# Editing a nanobody against a Paenibacillus GAF domain protein

The binder covers a largely helical surface of its target, a GAF domain-containing protein from Paenibacillus, where nonpolar side chains lie among acidic and basic ones.

Target sequence: MPEIIGIAAEQLHRLRLDTHSDFVAVALPDSDQRIRFHYADGNDNDRYRHMIVRSGRGVAGVAILLDRMSRLEKGHPQFEKLRLECPVMLAEKLYAAVAIPVILPLNGRGVLLTGSRSFRTYTDHETELMLMTTEAISEWFRINEITEKK

Starting nanobody sequence: QVQLQESGGGLVQAGESLRLSCAASGGTFRIIAFGWFRQAPGKEREFVASITRLRGRTYAMDFVKGRFTISRDNSKNTLYLQMNSLKPEDTAVYYCAALKFLSFNWDESDVAYWGQGTQVTVSS

Predicted complex (target, then binder):
């Protein structure tokens, strides 16, 4: 487990720098099947650790519900509602975010959230790197599942 | 231990196409992606394109986007780089790589295994 934490932290840090983001975090299902934030980079506080992603609520919950990328940026018809429904965006003072589901073993789902403390629009290149990062995270969990059965 | 062997390099004229292959063998423990890098004479090795191991999601740098396509054939354990509309500035040794991390700012610690390289020369 310490190894996966270090690997996840390094990959999130690279994504944050490459996308010029202020915050990156990964939420994962726990043993009670609640999706909680476990890893973050660029966070100003540790409040993310107590936050749950609820399907359909906020940018992260919408990504889970629809099983695809969800974006929240200035001009979105439901900007205020979706931001208020996403506690991590409030706690980290984010005004732009992209949430992408992370595919996990046994049909599990997590979410990768990338965000900025300023209004902005992410480019196609930046969102493509976010998508690739979700696959890297999925592969790391698949590899660790194999390693743990020894 | 992963072994990577490139092939398909050669001399071509500007505007032509070339397809590089990379045969992979051995264990792929801790590998999340494969990629192509290139090194022109007198320059640092630079990232060209990558493909994720799990679902085959691809990314290519802007200087080759629209011209180069990375792909793979799982039945043959082979990675490909289709290079179209080649230019003299594409002249380089091309390397296949097995990746531990994804980044736009690569360093040698991000790459677990390198191939031997294959020369591509594009004449004007």
């Amino acid at each position: 487990m310490p190894e996966i934490i270090g690997i996840a932290a390094e990959q999130l840090h690279r994504l944050r720098l490459d996308t010029h983001s202020d915050f990156v975090a990964v939420a994962l299902p726990d043993s009670d099947q609640r999706i909680r934030f476990h890893y973050a980079d660029g966070n100003d506080n540790d409040r993310y650790r107590h936050m749950i992603v609820r399907s359909g609520r906020g940018v992260a919950g919408v990504a889970i519900l629809l099983d695809r990328m969800s974006r929240l940026e200035k001009g979105h018809p439901q900007f205020e509602k979706l931001r208020l429904e996403c506690p991590v965006m409030l706690a980290e003072k984010l005004y732009a975010a992209v949430a992408i589901p992370v595919i996990l073993p046994l049909n599990g789902r997590g979410v990768l959230l990338t965000g900025s403390r300023s209004f902005r629009t992410y480019t196609d290149h930046e969102t493509e790197l976010m998508l690739m990062t979700t696959e890297a995270i999925s592969e790391w969990f698949r590899i660790n599942e194999i390693t743990e059965k020894k | 231990q992963v072994q990577l062997q490139e092939s398909g390099g050669g001399l071509v004229q500007a505007g032509e196409s070339l397809r590089l292959s990379c045969a992979a063998s051995g264990g792929t423990f801790r590998i999340i992606a494969f990629g192509w890098f290139r090194q022109a004479p007198g320059k640092e090795r630079e990232f060209v394109a990558s493909i994720t191991r799990l679902r085959g999601r691809t990314y290519a740098m802007d200087f080759v986007k629209g011209r180069f396509t990375i792909s793979r054939d799982n039945s043959k354990n082979t990675l490909y780089l289709q290079m179209n509309s080649l230019k003299p500035e594409d002249t380089a040794v091309y390397y296949c790589a097995a990746l531990k991390f994804l980044s736009f700012n690569w360093d040698e610690s991000d790459v677990a295994y390198w191939g031997q390289g294959t020369q591509v020369t594009v004449s004007s």

Numbering is sequential along each chain rather than by an antibody scheme. Of the binder's three loops, CDR1 lies against target A136, W140 and I143, CDR2 covers target M132, E135 and E139, and CDR3 reaches target Q11, R14 and D18. All structures and binding outcomes here are computed, not measured. Each round edits the running best, initially the starting design, and is compared with it.

## Round 1: T58->Q and L102->K

Binder T58 in CDR2 only grazes target E128 and M132. L102 in CDR3 rests against target M132 and forms a backbone hydrogen bond to Q11.

With these edits, the binder is predicted to bind far less tightly. No reliable bound arrangement emerges, so there are no new contacts to read, though a charge beside nonpolar M132 may be costly. The starting design stays.

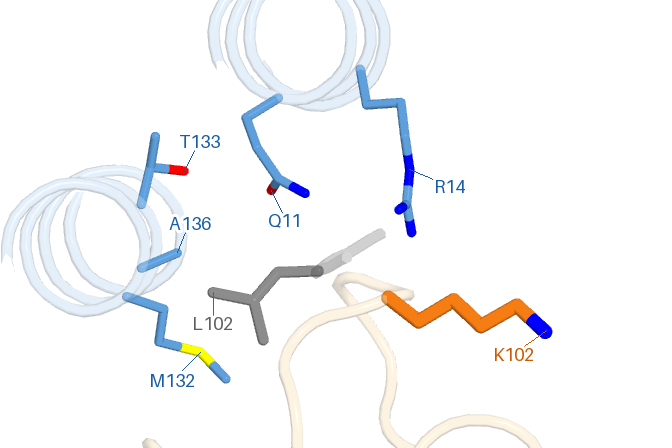
L102->K near target Q11 and M132, with the old side chain gray, the new one orange and target residues blue. Here and below, any dashes link polar atoms that lie close in one sampled model; only those that persist from model to model count as bonds in the text.

## Round 2: R55->L and K100->I

Binder R55 in CDR2 touches target I103 and holds E135 through a salt bridge and a backbone hydrogen bond. K100 in CDR3 brushes target W140.

The variant shows reduced predicted binding and is dropped. Its placement is uncertain. Leucine cannot form the salt bridge, but either edit could be responsible.

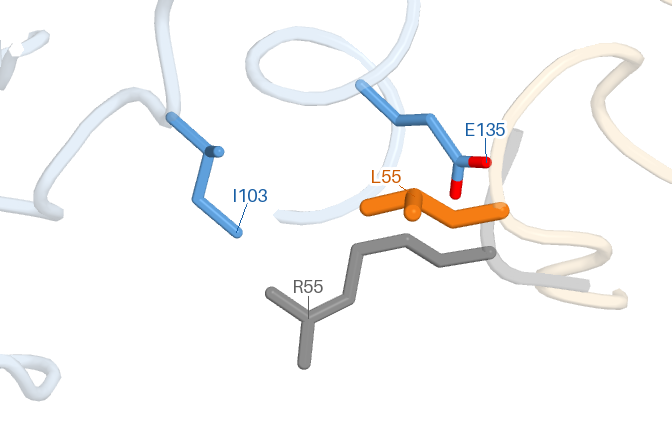
R55->L beside target I103 and E135.

## Round 3: R57->Y and L102->I

Binder R57 in CDR2 lies across target E128, L131 and M132 and pairs with E135. Binder L102 meets target Q11 and M132.

These edits raise predicted affinity, and both enter the running best. Y57 lies against target L131, M132 and E135, while I102 keeps leucine's contacts and adds packing against Q11 and L129. The aromatic ring and the differently branched side chain may fit this nonpolar patch better, though their contributions cannot be separated.

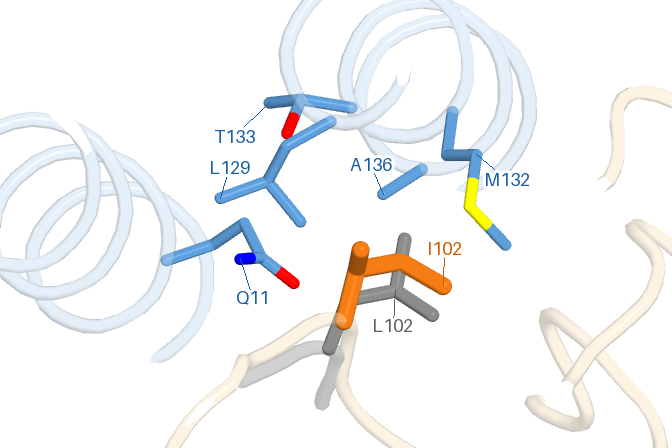
L102->I among target Q11, L129 and M132.

## Round 4: T52->I and R53->K

In CDR2, binder T52 sits against target M132 and hydrogen bonds to E135. Its neighbor R53 forms a salt bridge with target E139.

The call for this pair is that predicted binding is sharply down, so neither edit is kept. I52 touches target E135 and E139 without the hydrogen bond, and K53 loses the salt bridge. Removing threonine's hydroxyl plausibly unsettles the loop.

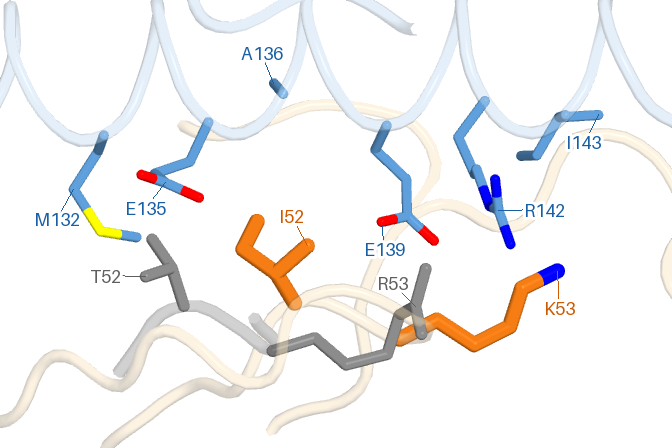
T52->I and R53->K near target M132, E135 and E139.

## Round 5: R55->W and I102->L

Binder R55 contacts target I103 and E135. Binder I102, here returned to leucine, touches target Q11, L129 and M132.

With these edits, the binder is expected to bind much less tightly, and the running best stands. W55 retains arginine's contacts, while L102 loses target L129. That lost packing, or the missing positive charge near E135, may explain the decline.

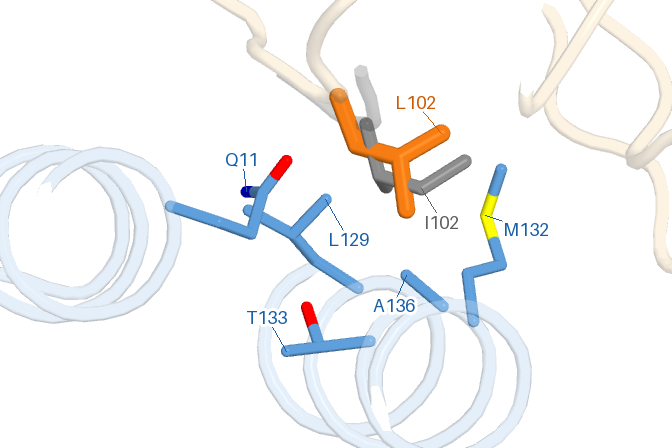
I102->L among target Q11, L129 and M132.

## Round 6: R30->G

Binder R30 in CDR1 forms a salt bridge with target E3 and leans on I143.

The variant shows essentially unchanged predicted binding and is not adopted. G30 only skims target E139 and I143. Arginine's contacts seem to bring little net benefit in this design.

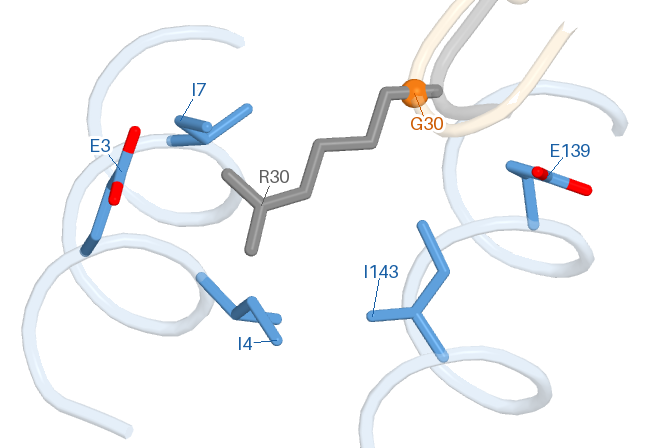
R30->G near target E3, E139 and I143.

## Round 7: Y59->R and S103->D

Binder Y59 in CDR2 lies against target H125 and M132. S103 in CDR3 hydrogen bonds to target D18.

Together the edits lower predicted affinity, and both are discarded. R59 keeps target M132 but loses H125, and D103 trades the hydrogen bond for a salt bridge with target R14. Binder Y57 also leaves M132, so the new charge pair may not repay the lost packing.

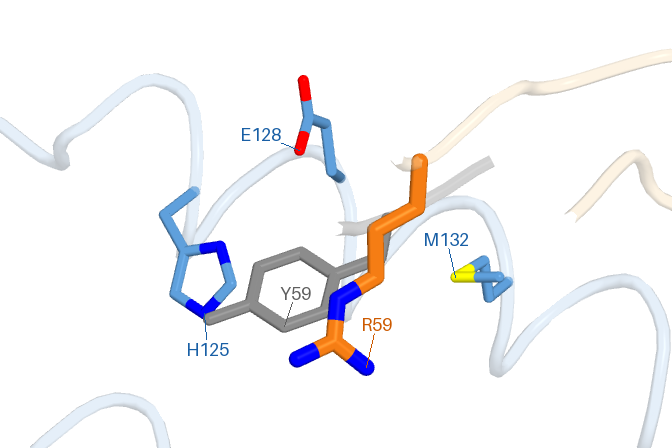
Y59->R beside target H125, E128 and M132.

## Round 8: L54->K and W106->P

Binder L54 in CDR2 makes a backbone hydrogen bond to target E135. W106 in CDR3 has no lasting target contact.

Here the call is that predicted binding is up, and both edits join the running best. K54 keeps the hydrogen bond and adds a salt bridge to target E139, despite the nearby positive R142. P106 has no lasting contact either. The charge pair is a plausible cause, but proline could also help by restricting the loop's motion.

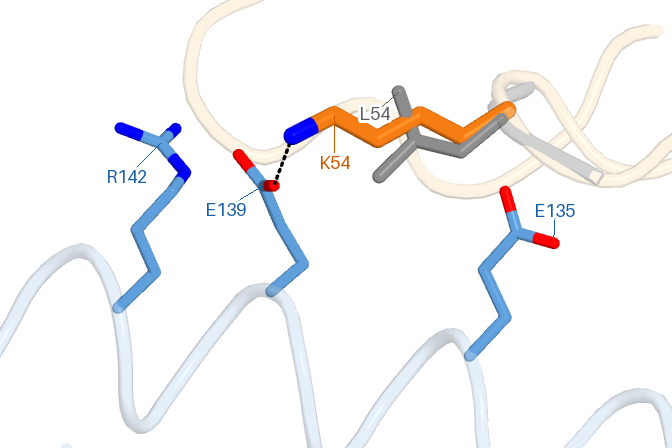
L54->K near target E135, E139 and R142.

## Round 9: K54->H and Y57->T

Binder K54 engages target E135 and E139, while binder Y57 covers target L131 and M132.

With these edits, the modelled binder holds the target far less tightly, so neither is retained. H54 scarcely reaches E139. T57 keeps M132 and gains a hydrogen bond to E135 but loses L131. Mostly neutral histidine and small threonine probably cannot replace the charge and the broad ring.

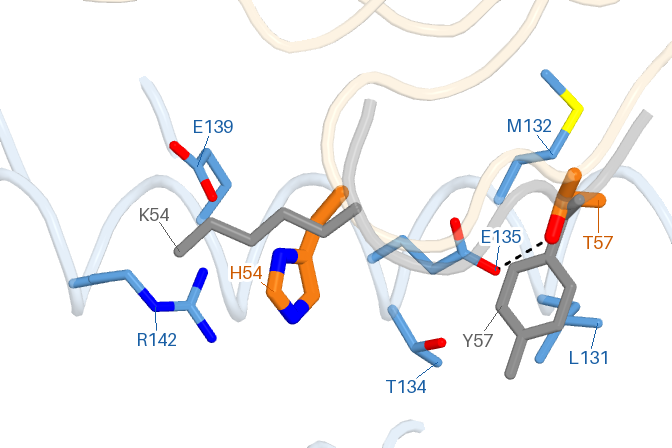
Y57->T and K54->H near target L131, M132, E135 and E139.

## Round 10: I32->L and T58->N

Binder I32 in CDR1 nestles against target A136, E139 and W140. Binder T58 grazes target E128 and M132.

The variant shows weaker computed binding and is set aside. L32 touches the same three residues, and N58 remains peripheral. The contacts do not explain the loss.

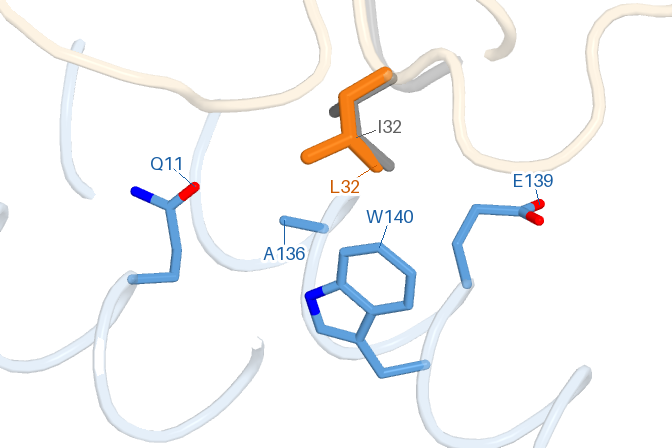
I32->L among target A136, E139 and W140.

## Round 11: R30->G

This edit recurs in a binder that now carries K54 and P106. Binder R30 still pairs with target E3.

This time the edit lowers predicted affinity, and arginine stays. G30 loses the salt bridge, and packing around target L129 shifts. Since the bridge also disappears in round 6 without evident cost, the effect seems to depend on the rest of the binder.

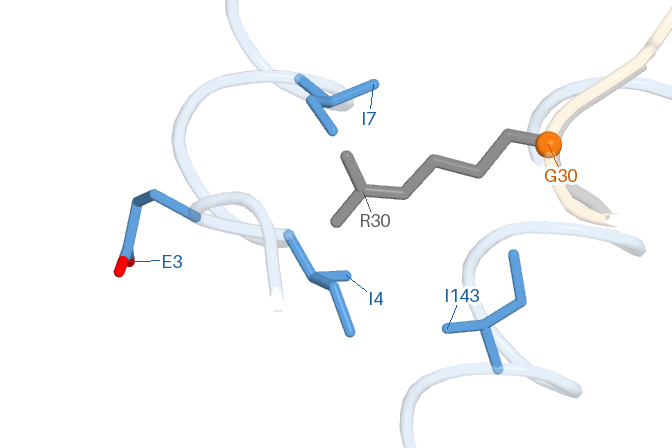
R30->G near target E3, I7 and I143.

## Round 12: F104->A

Binder F104 in CDR3 lies against target D18 and L129, with a backbone hydrogen bond to D18.

The call for this edit is that predicted binding is up, and A104 enters the running best. Alanine preserves all those contacts, so the ring appears dispensable. A smaller side chain may relieve crowding, although the contacts alone do not show why it helps.

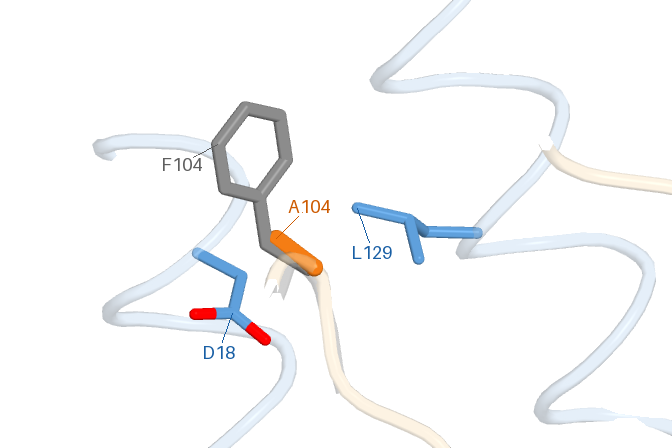
F104->A beside target D18 and L129.

## Round 13: I51->R and R53->K

Binder I51 in CDR2 brushes target M132. Binder R53 makes a backbone hydrogen bond to target E135 and a salt bridge with E139.

With these edits, the binder is predicted to bind about as tightly, and the running best is unchanged. R51 stays marginal, and K53 preserves both interactions. Lysine can apparently serve here, which points toward T52->I as the larger problem in round 4.

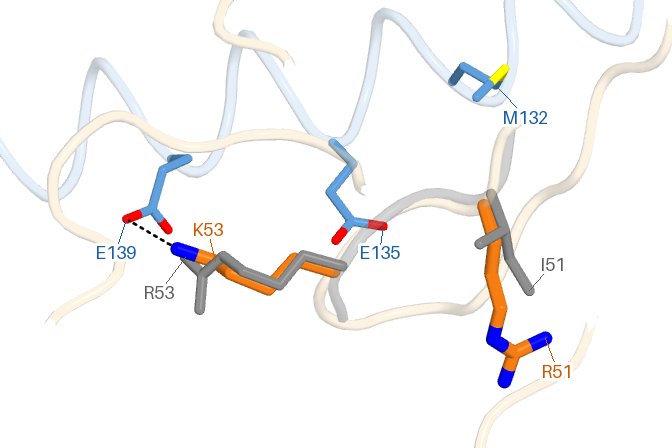
R53->K and I51->R near target M132, E135 and E139.

## Round 14: R53->L and S103->P

Binder R53 pairs with target E139, while binder S103 now only skims target R14, D18 and L129.

The variant shows reduced predicted binding and is not kept. L53 retains the backbone hydrogen bond to target E135, and P103 meets target R14, but binder positions 53 and 54 both lose their salt bridges to E139. Lost charge pairing is a likely cause, though proline may contribute.

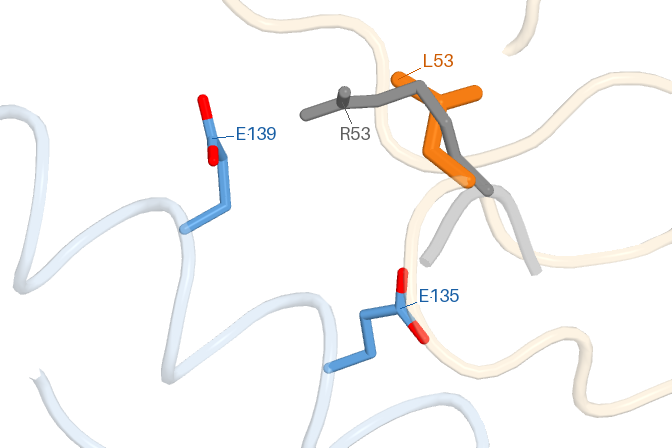
R53->L beside target E135 and E139.

## Round 15: T52->I and Y59->N

Binder T52 hydrogen bonds to target E135, and binder Y59 spans target H125, L129 and M132.

These edits greatly lower predicted affinity and are dropped. I52 touches M132 and E135 without the hydrogen bond, and N59 reaches only M132. Binder R53 and K54 also lose their backbone bonds to E135. As in round 4, threonine may be positioning the loop, but neither round tests it alone.

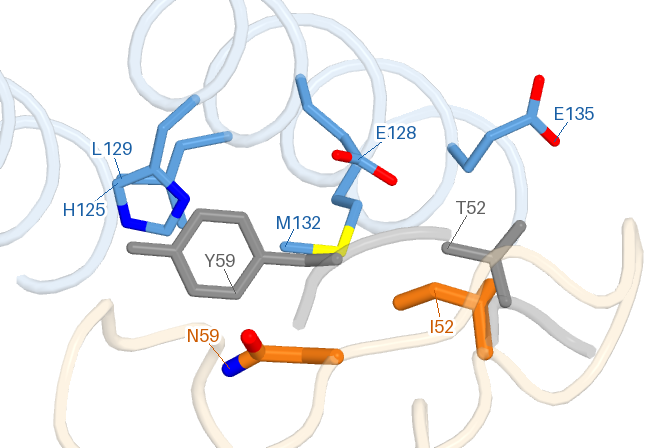
T52->I and Y59->N near target H125, L129, M132 and E135.

## Round 16: R30->S and S50->R

Binder R30 now merely brushes target I7 and I143. S50 in CDR2 grazes target M132.

The call is that predicted binding is far down, so the running best stands. Both new residues make only faint contact, while binder Y59 loses target L129 and M132. The bulky arginine may displace that tyrosine from its patch.

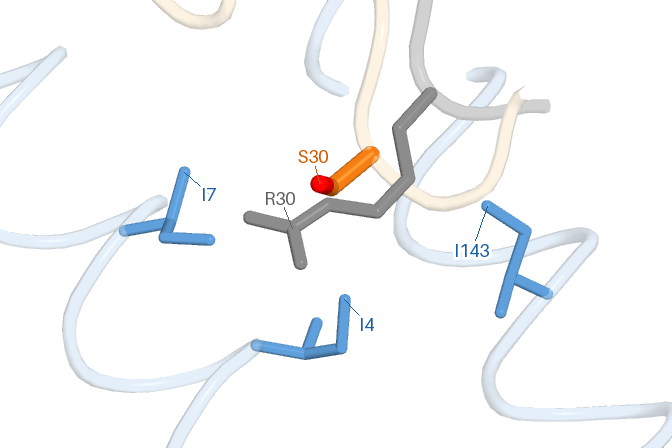
R30->S near target I4, I7 and I143.

## The design with L54->K, R57->Y, L102->I, F104->A and W106->P

The overall best combines the edits of rounds 3, 8 and 12. It is predicted to bind far better than the starting design, and its interface is modelled with confidence.

Final sequence: QVQLQESGGGLVQAGESLRLSCAASGGTFRIIAFGWFRQAPGKEREFVASITRKRGYTYAMDFVKGRFTISRDNSKNTLYLQMNSLKPEDTAVYYCAALKFISANPDESDVAYWGQGTQVTVSS

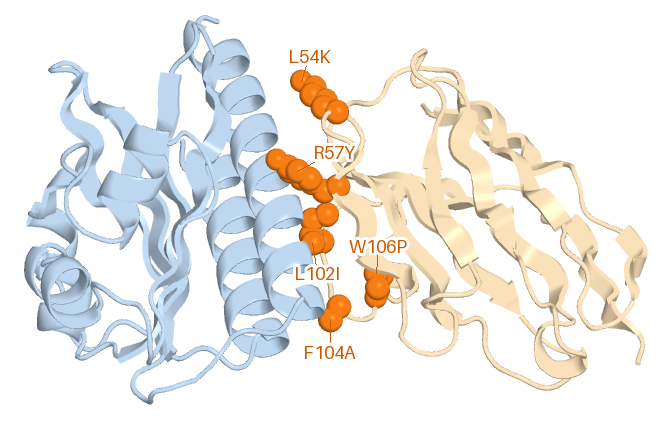
The whole final complex, with the target pale blue, the binder pale orange and side chains that differ from the start as orange spheres.

## What this target wants from a binder

Facing target E135 and E139, the predictions favor a hydrogen-bonding threonine at binder position 52 and positive side chains at 53 to 55. Around target L129, L131 and M132, they favor tyrosines at binder positions 57 and 59 and isoleucine at 102. Alanine is preferred to phenylalanine at binder position 104, the only gain traced to a single edit. Binder I32 against target W140, binder F101 against target I7, and the salt bridge from binder D110 to target R14 also support the modelled interface, though the last two are untested.

The predictions argue against removing the hydroxyl at binder position 52, neutralizing 53 to 55, shrinking the tyrosines, or placing long charged side chains at 50 or 102. Because these warnings come from paired edits, each remains an inference.